# Side-chain changes in a minibinder against a NUDIX hydrolase

This site on a NUDIX hydrolase from Mycoplasmatota posed a problem of mixed chemistry. Phenylalanines and isoleucines lay among many glutamates, so a binder had to cover nonpolar surface while accommodating the charges around it. The effect of each change on binding, like every structure described here, was computed rather than measured.

Target sequence: MKKDKLLYFTPWLSLYETEKGFIYSERRNIDSVAILCYRIIDNQREFLVHFQPLPEIKEKQKWDDCFPSPITGAIEENETYLQTAIRETFEEAGIFVTENNLIKSFRMLASTQSNEIVHGFIFDVTNLKQENPITDGSIFEQVSYNKWYSEIEFKKMVKNELTIASLAYLYYKLIEN

Starting binder, 73 residues: MIDDSFANILISAAKRKGPKAAKRLLKAAADALKSEVGDIDLSNDDDMAEFLIKYFGFKDEEAVKEFLKLINK

Modelled complex:
Amino acid sequence: MKKDKLLYFTPWLSLYETEKGFIYSERRNIDSVAILCYRIIDNQREFLVHFQPLPEIKEKQKWDDCFPSPITGAIEENETYLQTAIRETFEEAGIFVTENNLIKSFRMLASTQSNEIVHGFIFDVTNLKQENPITDGSIFEQVSYNKWYSEIEFKKMVKNELTIASLAYLYYKLIEN
Amino acid sequence: MIDDSFANILISAAKRKGPKAAKRLLKAAADALKSEVGDIDLSNDDDMAEFLIKYFGFKDEEAVKEFLKLINK
């Protein structure tokens, strides 16, 4: 048997089994973007950190306790990965970027038991206007927020707190030389 | 100069988050391009169509008309 077997289907997330018996999840449209924006103020870098509730994570005290994350989003069929990143940065952070703001792009694996490839983007948004994010009115988006961190505070946060792992990896890719 | 990629972004924003989101993105892009193109009256359909074709990479007036249907209330 050459094709993976569908075990369970939802419109958003499905389970598959490979010919050799490995079970994995597949998201609608499969891949995603992860975005780190920074700006320079008084010769110091600040990083925009997104916070989202992650209702599947049961470690928290309240359902709307949020975790630090990059800006993320699923790709769209009719968009390139860069196009998705530009649109998501505007929708989630209120910042309009172009390819002229792109510092680095790269790929990473999301996790084991997932076929998602995450496309990372780092934007320099120094002197760009920031508007309010666009929300669809869901309770999960309503409790989500962004916060600017100094580089020192950002490093302390990724060292000491439970975060989406790509947040630290995006920072590593920025500084790696 | 913005290429065809921004037409896709505007269309996707309208489909995902509705016409208001696409209009906000269009306005943000127009503001970013202001030094190159001057002030654009986005409430004027002819000016908007010219802007979308020339700077956002919409293929022709038919593509613009389809997009305008998407973002009109």
């Amino acid at each position: 048997m050459k094709k993976d077997k569908l075990l369970y289907f939802t419109p958003w997330l499905s389970l598959y089994e490979t010919e050799k018996g490995f079970i994995y999840s597949e998201r609608r449209n499969i891949d995603s973007v992860a975005i780190l924006c920074y700006r320079i103020i008084d010769n110091q870098r600040e990083f925009l950190v997104h916070f989202q509730p992650l209702p599947e994570i049961k470690e928290k005290q309240k359902w709307d306790d949020c975790f630090p994350s990059p800006i993320t989003g699923a790709i769209e069929e009719n968009e390139t990965y860069l196009q998705t990143a530009i649109r998501e940065t505007f929708e989630e952070a209120g910042i309009f970027v172009t390819e002229n703001n792109l510092i680095k792009s790269f790929r990473m694996l999301a996790s084991t038991q997932s076929n998602e490839i995450v496309h990372g983007f780092i934007f320099d948004v120094t002197n760009l206007k920031q508007e309010n994010p666009i929300t669809d009115g869901s309770i999960f988006e309503q409790v989500s927020y962004n916060k600017w961190y100094s580089e020192i505070e950002f490093k302390k946060m990724v060292k000491n707190e439970l975060t989406i792992a790509s947040l630290a990896y995006l920072y590593y890719k920025l500084i790696e030389n | 100069m913005i290429d065809d990629s921004f037409a896709n972004i505007l269309i996707s924003a309208a489909k995902r988050k509705g016409p208001k989101a696409a209009k906000r993105l269009l306005k943000a892009a127009a503001d970013a391009l202001k030094s190159e193109v001057g002030d654009i009256d986005l409430s004027n359909d002819d000016d908007m169509a010219e802007f979308l074709i020339k700077y956002f990479g919409f293929k022709d007036e038919e593509a613009v008309k389809e997009f305008l249907k998407l973002i009109n209330k």

The binder faced the target with its N-terminal loop and first two helices. Each round altered the reference, meaning the best design up to that point. Changes always refer to binder residues.

## 1. R24->V

In helix 2, R24 lay against target F90, formed a salt bridge with E131 and hydrogen-bonded to the backbone of N132. Computed binding fell steeply with valine, and the complex could not be modelled with confidence. A short nonpolar side chain probably could replace neither arginine's reach nor its polar interactions.

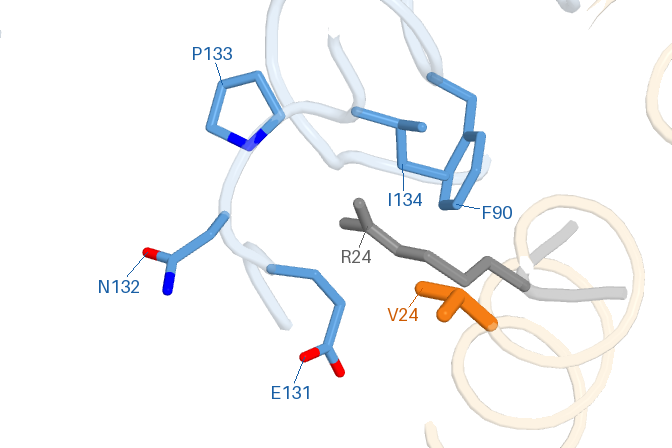
R24->V near target F90, E131 and N132, with the old side chain gray, the new one orange and target residues blue. Dashes in these pictures mark polar contacts in a single prediction; some don't hold up in repeat predictions, and the text doesn't count them.

## 2. I9->V

I9, in helix 1, rested on target Q83, I86 and R87. The change was predicted to be tolerated, and the reference stayed as it was. Valine kept Q83 and R87 but no longer reached I86, apparently at little cost in this design.

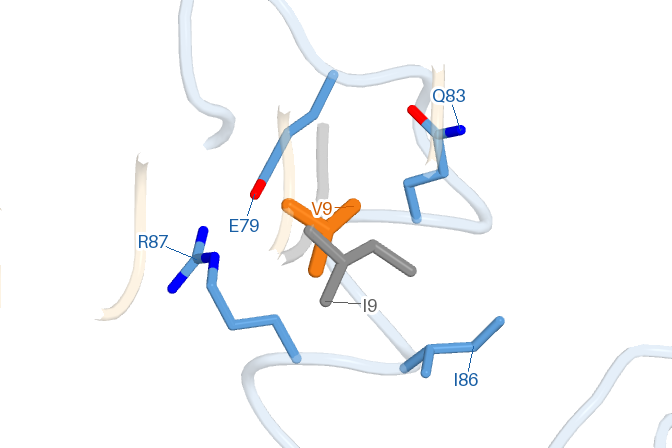
I9->V beside target E79, Q83, I86 and R87.

## 3. D3->T

The loop residue D3 sat close to another negative charge, target E99. Threonine left computed binding about level and was not kept. It only grazed E99, so removing the like charge seemed insufficient to help.

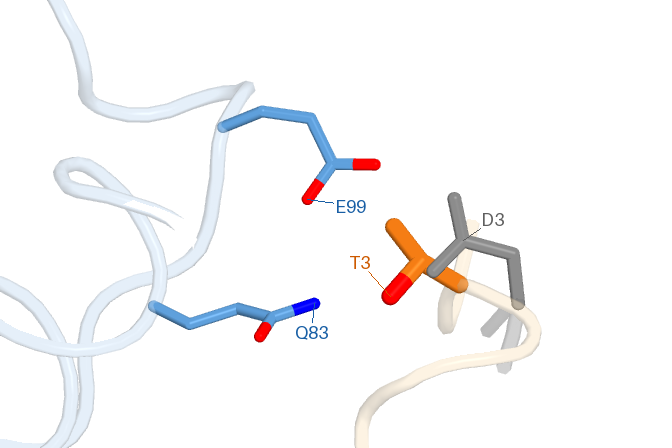
D3->T with target Q83 and E99.

## 4. D31->E

D31, in helix 2, made only marginal contact with target K129. Predicted binding hardly moved, and the change was set aside. The longer glutamate formed a salt bridge with K129, and binder D3 was no longer near target E99. An exposed ion pair may gain little over the same charges in water.

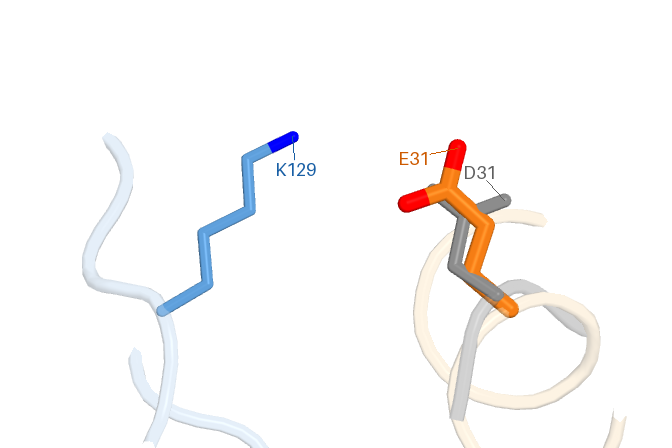
D31->E next to target K129.

## 5. A32->I

A32, further along helix 2, packed against target F96. Isoleucine was predicted to be damaging. No reliable pose emerged, leaving its contacts unknown, but a bulky branched residue may have crowded the helix's approach to the ring.

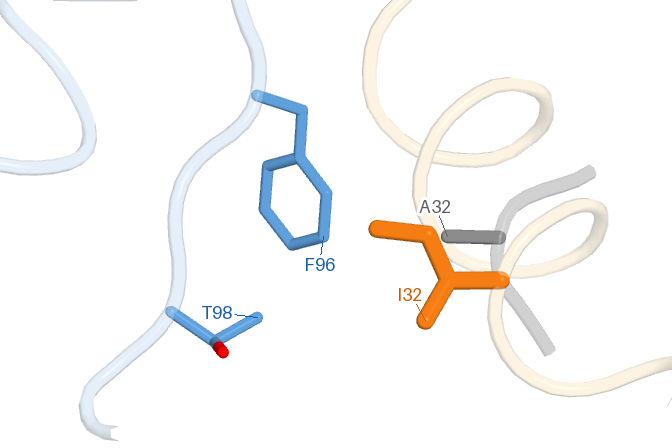
A32->I with target F96 and T98.

## 6. N8->P

Near the start of helix 1, N8 hydrogen-bonded to the backbone of target N78. Computed binding went up, and this design became the reference. Proline merely brushed target N78, E79 and Q83, while binder I9 gained contact with target E79 and binder K17 with target D136. Proline often suits the first turn of a helix, and its rigidity may have helped position the neighbouring residues.

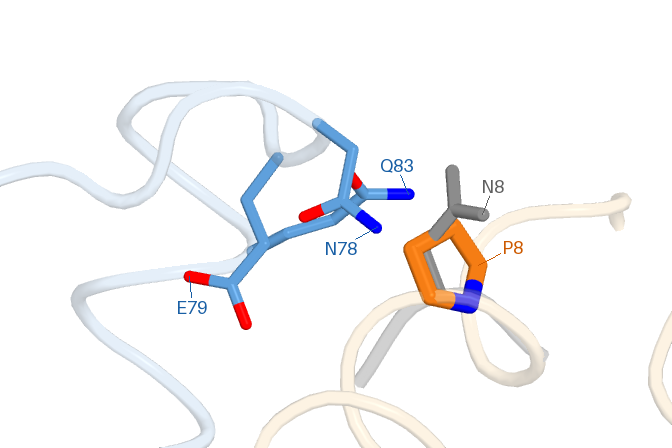
N8->P near target N78, E79 and Q83.

## 7. D3->L + L25->F

D3 now had no consistent target partner, while L25, in helix 2, lay against target F90 and F96. Together the changes were predicted to be severely damaging and were discarded. L3 reached F96, and F25 added I86 to its aromatic neighbours. However, binder I9 lost target E79, and binder K17 lost its salt bridge to target D136. Extra bulk may have shifted the binder, though this round could not assign blame to either change.

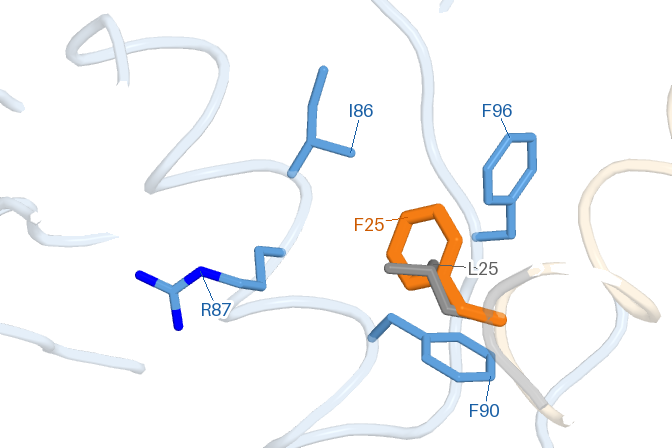
L25->F among target I86, R87, F90 and F96.

## 8. I9->V + S35->D

In the reference, I9 touched target E79, Q83 and R87, whereas S35, in helix 2, had no lasting contact. Computed binding went down for the pair. V9 lost E79 and D35 found no partner, although binder F6 gained target I86 and binder S12 packed against E79. Either the smaller side chain or the added charge near an acidic target could have been responsible.

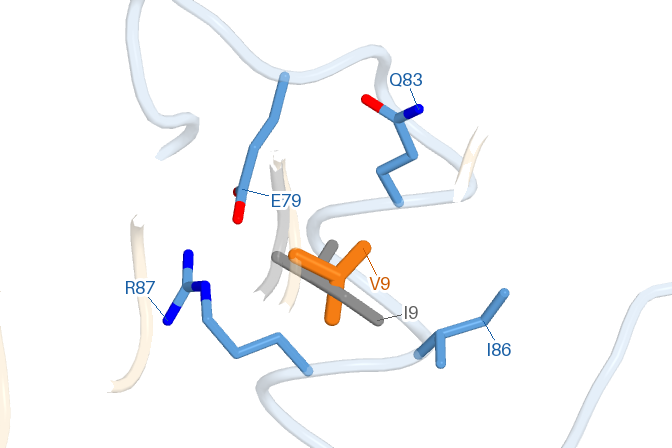
I9->V with target E79, Q83, I86 and R87.

## 9. I9->V

Here I9, with its contacts to target E79, Q83 and R87, was changed alone. Unlike in round 2, valine was predicted to be damaging. It again lost E79, and binder A28 came away from target F96. Isoleucine's extra carbon seemed to matter more in this proline-containing design, and S35->D was not needed to produce a decline.

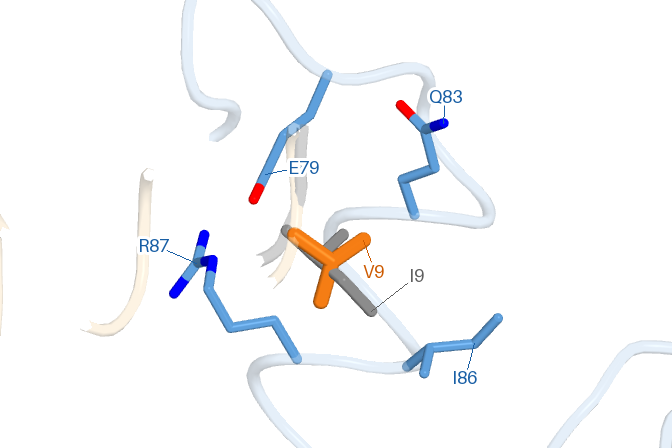
I9->V facing target E79, Q83, I86 and R87.

## 10. I9->V + L25->F

This round altered both helices, at I9 (on target E79, Q83 and R87) and L25 (on target F90 and F96). Computed binding dropped sharply. V9 lost E79, while F25 retained both rings. Binder F6 gained target I86, but binder K17 and A28 parted from target D136 and F96, respectively. The drop exceeded that for valine alone, which pointed to the phenylalanine.

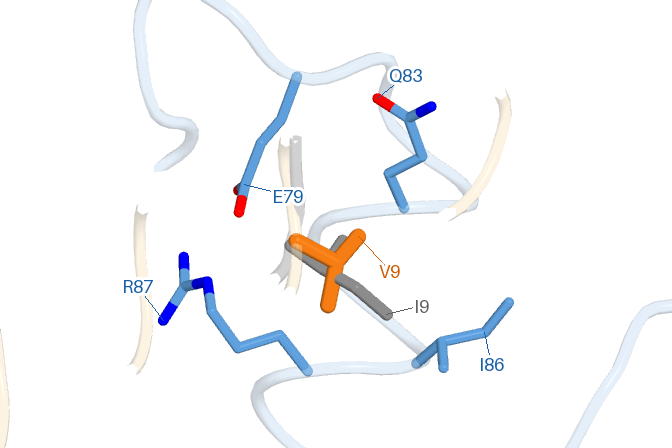
I9->V alongside target E79, Q83, I86 and R87.

## 11. L25->F

L25, set against target F90 and F96, was now the only residue changed. The predicted damage was again large, enough to account for rounds 7 and 10. F25 still touched both rings, but binder I9 lost target E79 and binder A28 lost F96. The rigid aromatic group probably fitted the space less well than leucine and displaced the surrounding helices.

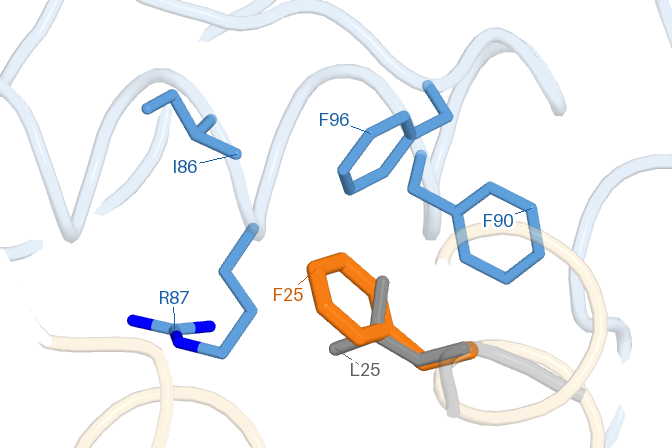
L25->F with target I86, R87, F90 and F96.

## 12. D3->N + A32->V

D3 lacked a steady partner, and A32 touched target F96. The combination lowered computed binding, so the reference stood. N3 scarcely reached target E99, V32 stayed on F96, and binder K17 lost its salt bridge with target D136. Crowding at position 32 would agree with round 5, but neither change was tested alone.

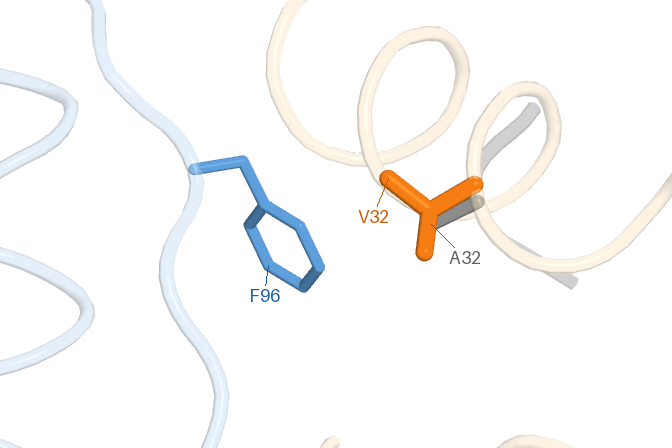
A32->V against target F96.

## 13. S12->N

S12, in helix 1, hydrogen-bonded to target E79 and rested against R87. Asparagine was predicted to be advantageous and joined P8 in the reference. It gave up R87, but packed on target E76 and E79 and hydrogen-bonded to N78 and E79. The longer amide, able to both donate and accept hydrogen bonds, likely matched this polar loop better than a hydroxyl did.

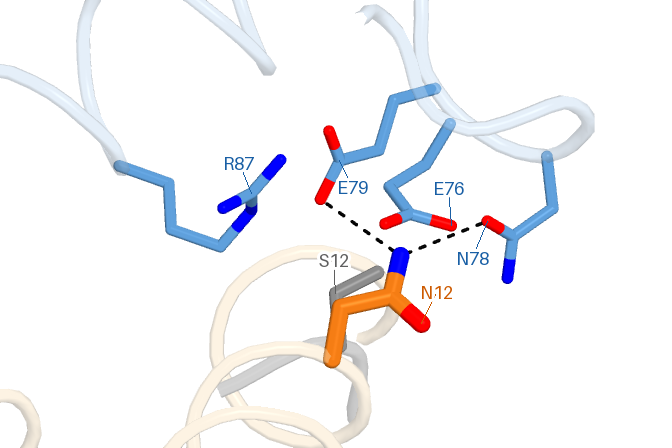
S12->N near target E76, N78, E79 and R87.

## 14. L25->W

The side chain of L25 still sat against target F90 and F96. With tryptophan, computed binding went down by a wide margin. W25 touched both rings and also target I86, while binder A28 lost F96. As with phenylalanine, the larger residue may have propped helix 2 away from the surface.

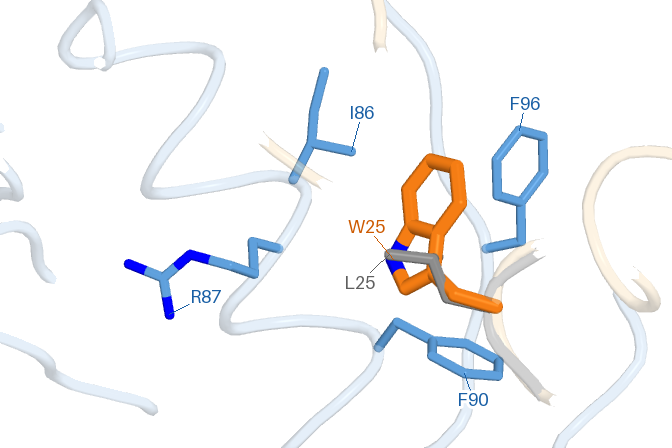
L25->W among target I86, R87, F90 and F96.

## 15. D3->T + D4->V

Neither of these loop aspartates had a persistent contact with the target. Predicted binding rose, and both changes were carried forward. T3 hydrogen-bonded to target E99, including through the backbone. V4 made its own backbone hydrogen bond to E99 and packed against target Q83, I86 and E99, while binder I2 settled on target T98.

Removing negative charge and adding a nonpolar side chain plausibly let the loop lie along this acidic edge. Threonine alone had been neutral in round 3, but that was in an earlier design and valine was never isolated, so the credit belonged to the pair.

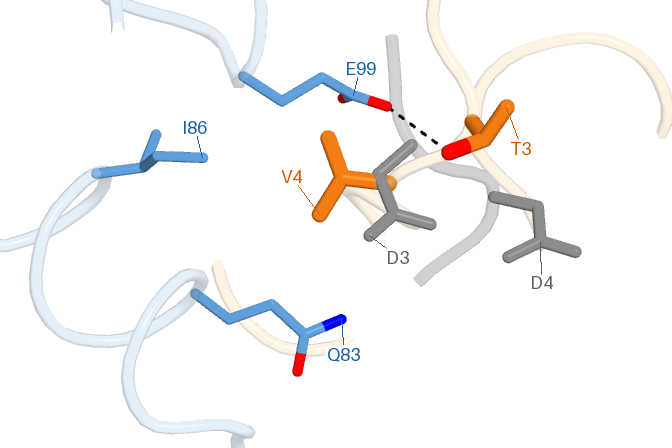
D3->T + D4->V with target Q83, I86 and E99, the old binder overlaid on the new pose.

## 16. I9->V

In the updated reference, I9 contacted target E79, Q83, I86 and R87. This time valine was predicted to be tolerated, though with no gain it was not adopted. V9 retained only Q83 and R87, and binder V4 lost Q83. Binder F6 and K17 picked up target I86 and D136, respectively. Those contacts may have compensated, but the contacts did not fully explain why valine's effect varied between designs.

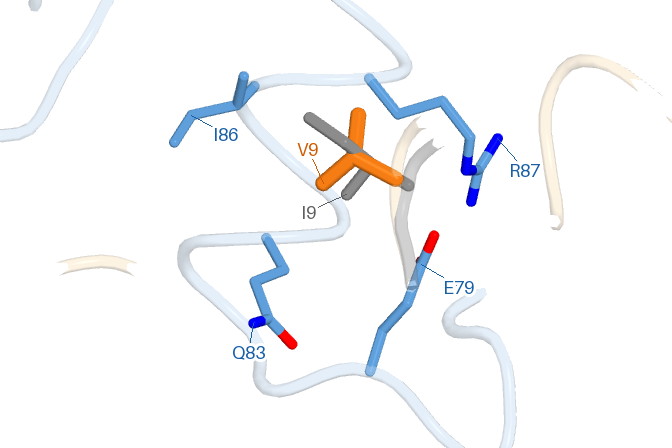
I9->V shown with target E79, Q83, I86 and R87.

## 17. P8->Y

P8 lay just within reach of target N78, E79 and Q83. Computed binding went down with tyrosine, and proline was retained. Y8 packed on N78, binder F6 gained target I86, and binder K17 formed a salt bridge with target D136, but binder I9 lost E79. The result supported the inference that backbone shape mattered more here than direct contact.

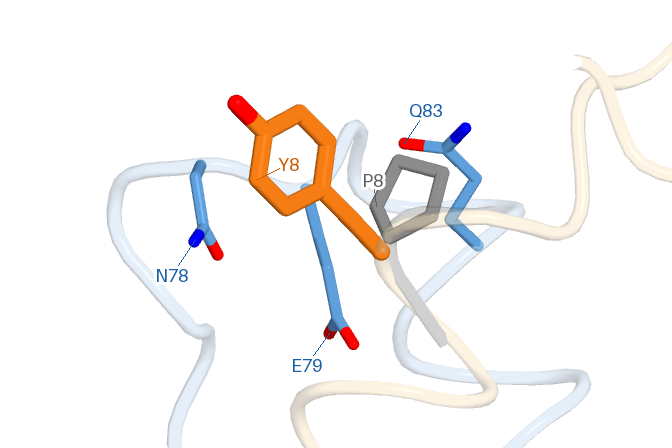
P8->Y beside target N78, E79 and Q83.

## The final design and what the target wants

The best design came from round 15 and carried D3->T + D4->V + N8->P + S12->N. Its predicted binding was far better than that of the starting binder, and its interface was modelled with confidence.

Final binder: MITVSFAPILINAAKRKGPKAAKRLLKAAADALKSEVGDIDLSNDDDMAEFLIKYFGFKDEEAVKEFLKLINK

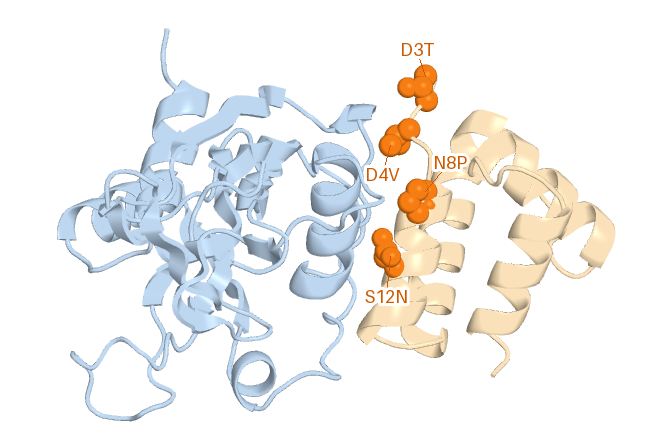
The whole final complex, with the target pale blue, the binder pale orange and side chains that differ from the start as orange spheres.

The predictions favored a closely fitted nonpolar centre, with binder L25, A28, A29 and A32 covering the target's F90 and F96 patch. Leucine suited position 25, where larger aromatics were strongly disfavored. Alanine was preferred at 32, although the evidence against valine came only from a paired change. At binder position 9, isoleucine was the safer choice, since valine at best matched it.

Around that centre, the modelled interface used long basic side chains. Binder R24 spanned target F90, E131 and N132, and valine could not stand in for it. Binder R16 paired with target E76, E88 and E91, and binder K17 with target E141, though neither position was varied.

At the edges, the predictions favored proline at binder position 8, asparagine at 12 facing target N78 and E79, and threonine with valine in place of the aspartates at 3 and 4, near target E99. They argued against adding bulk simply to make contacts, which often came with no gain or with a loss in computed binding.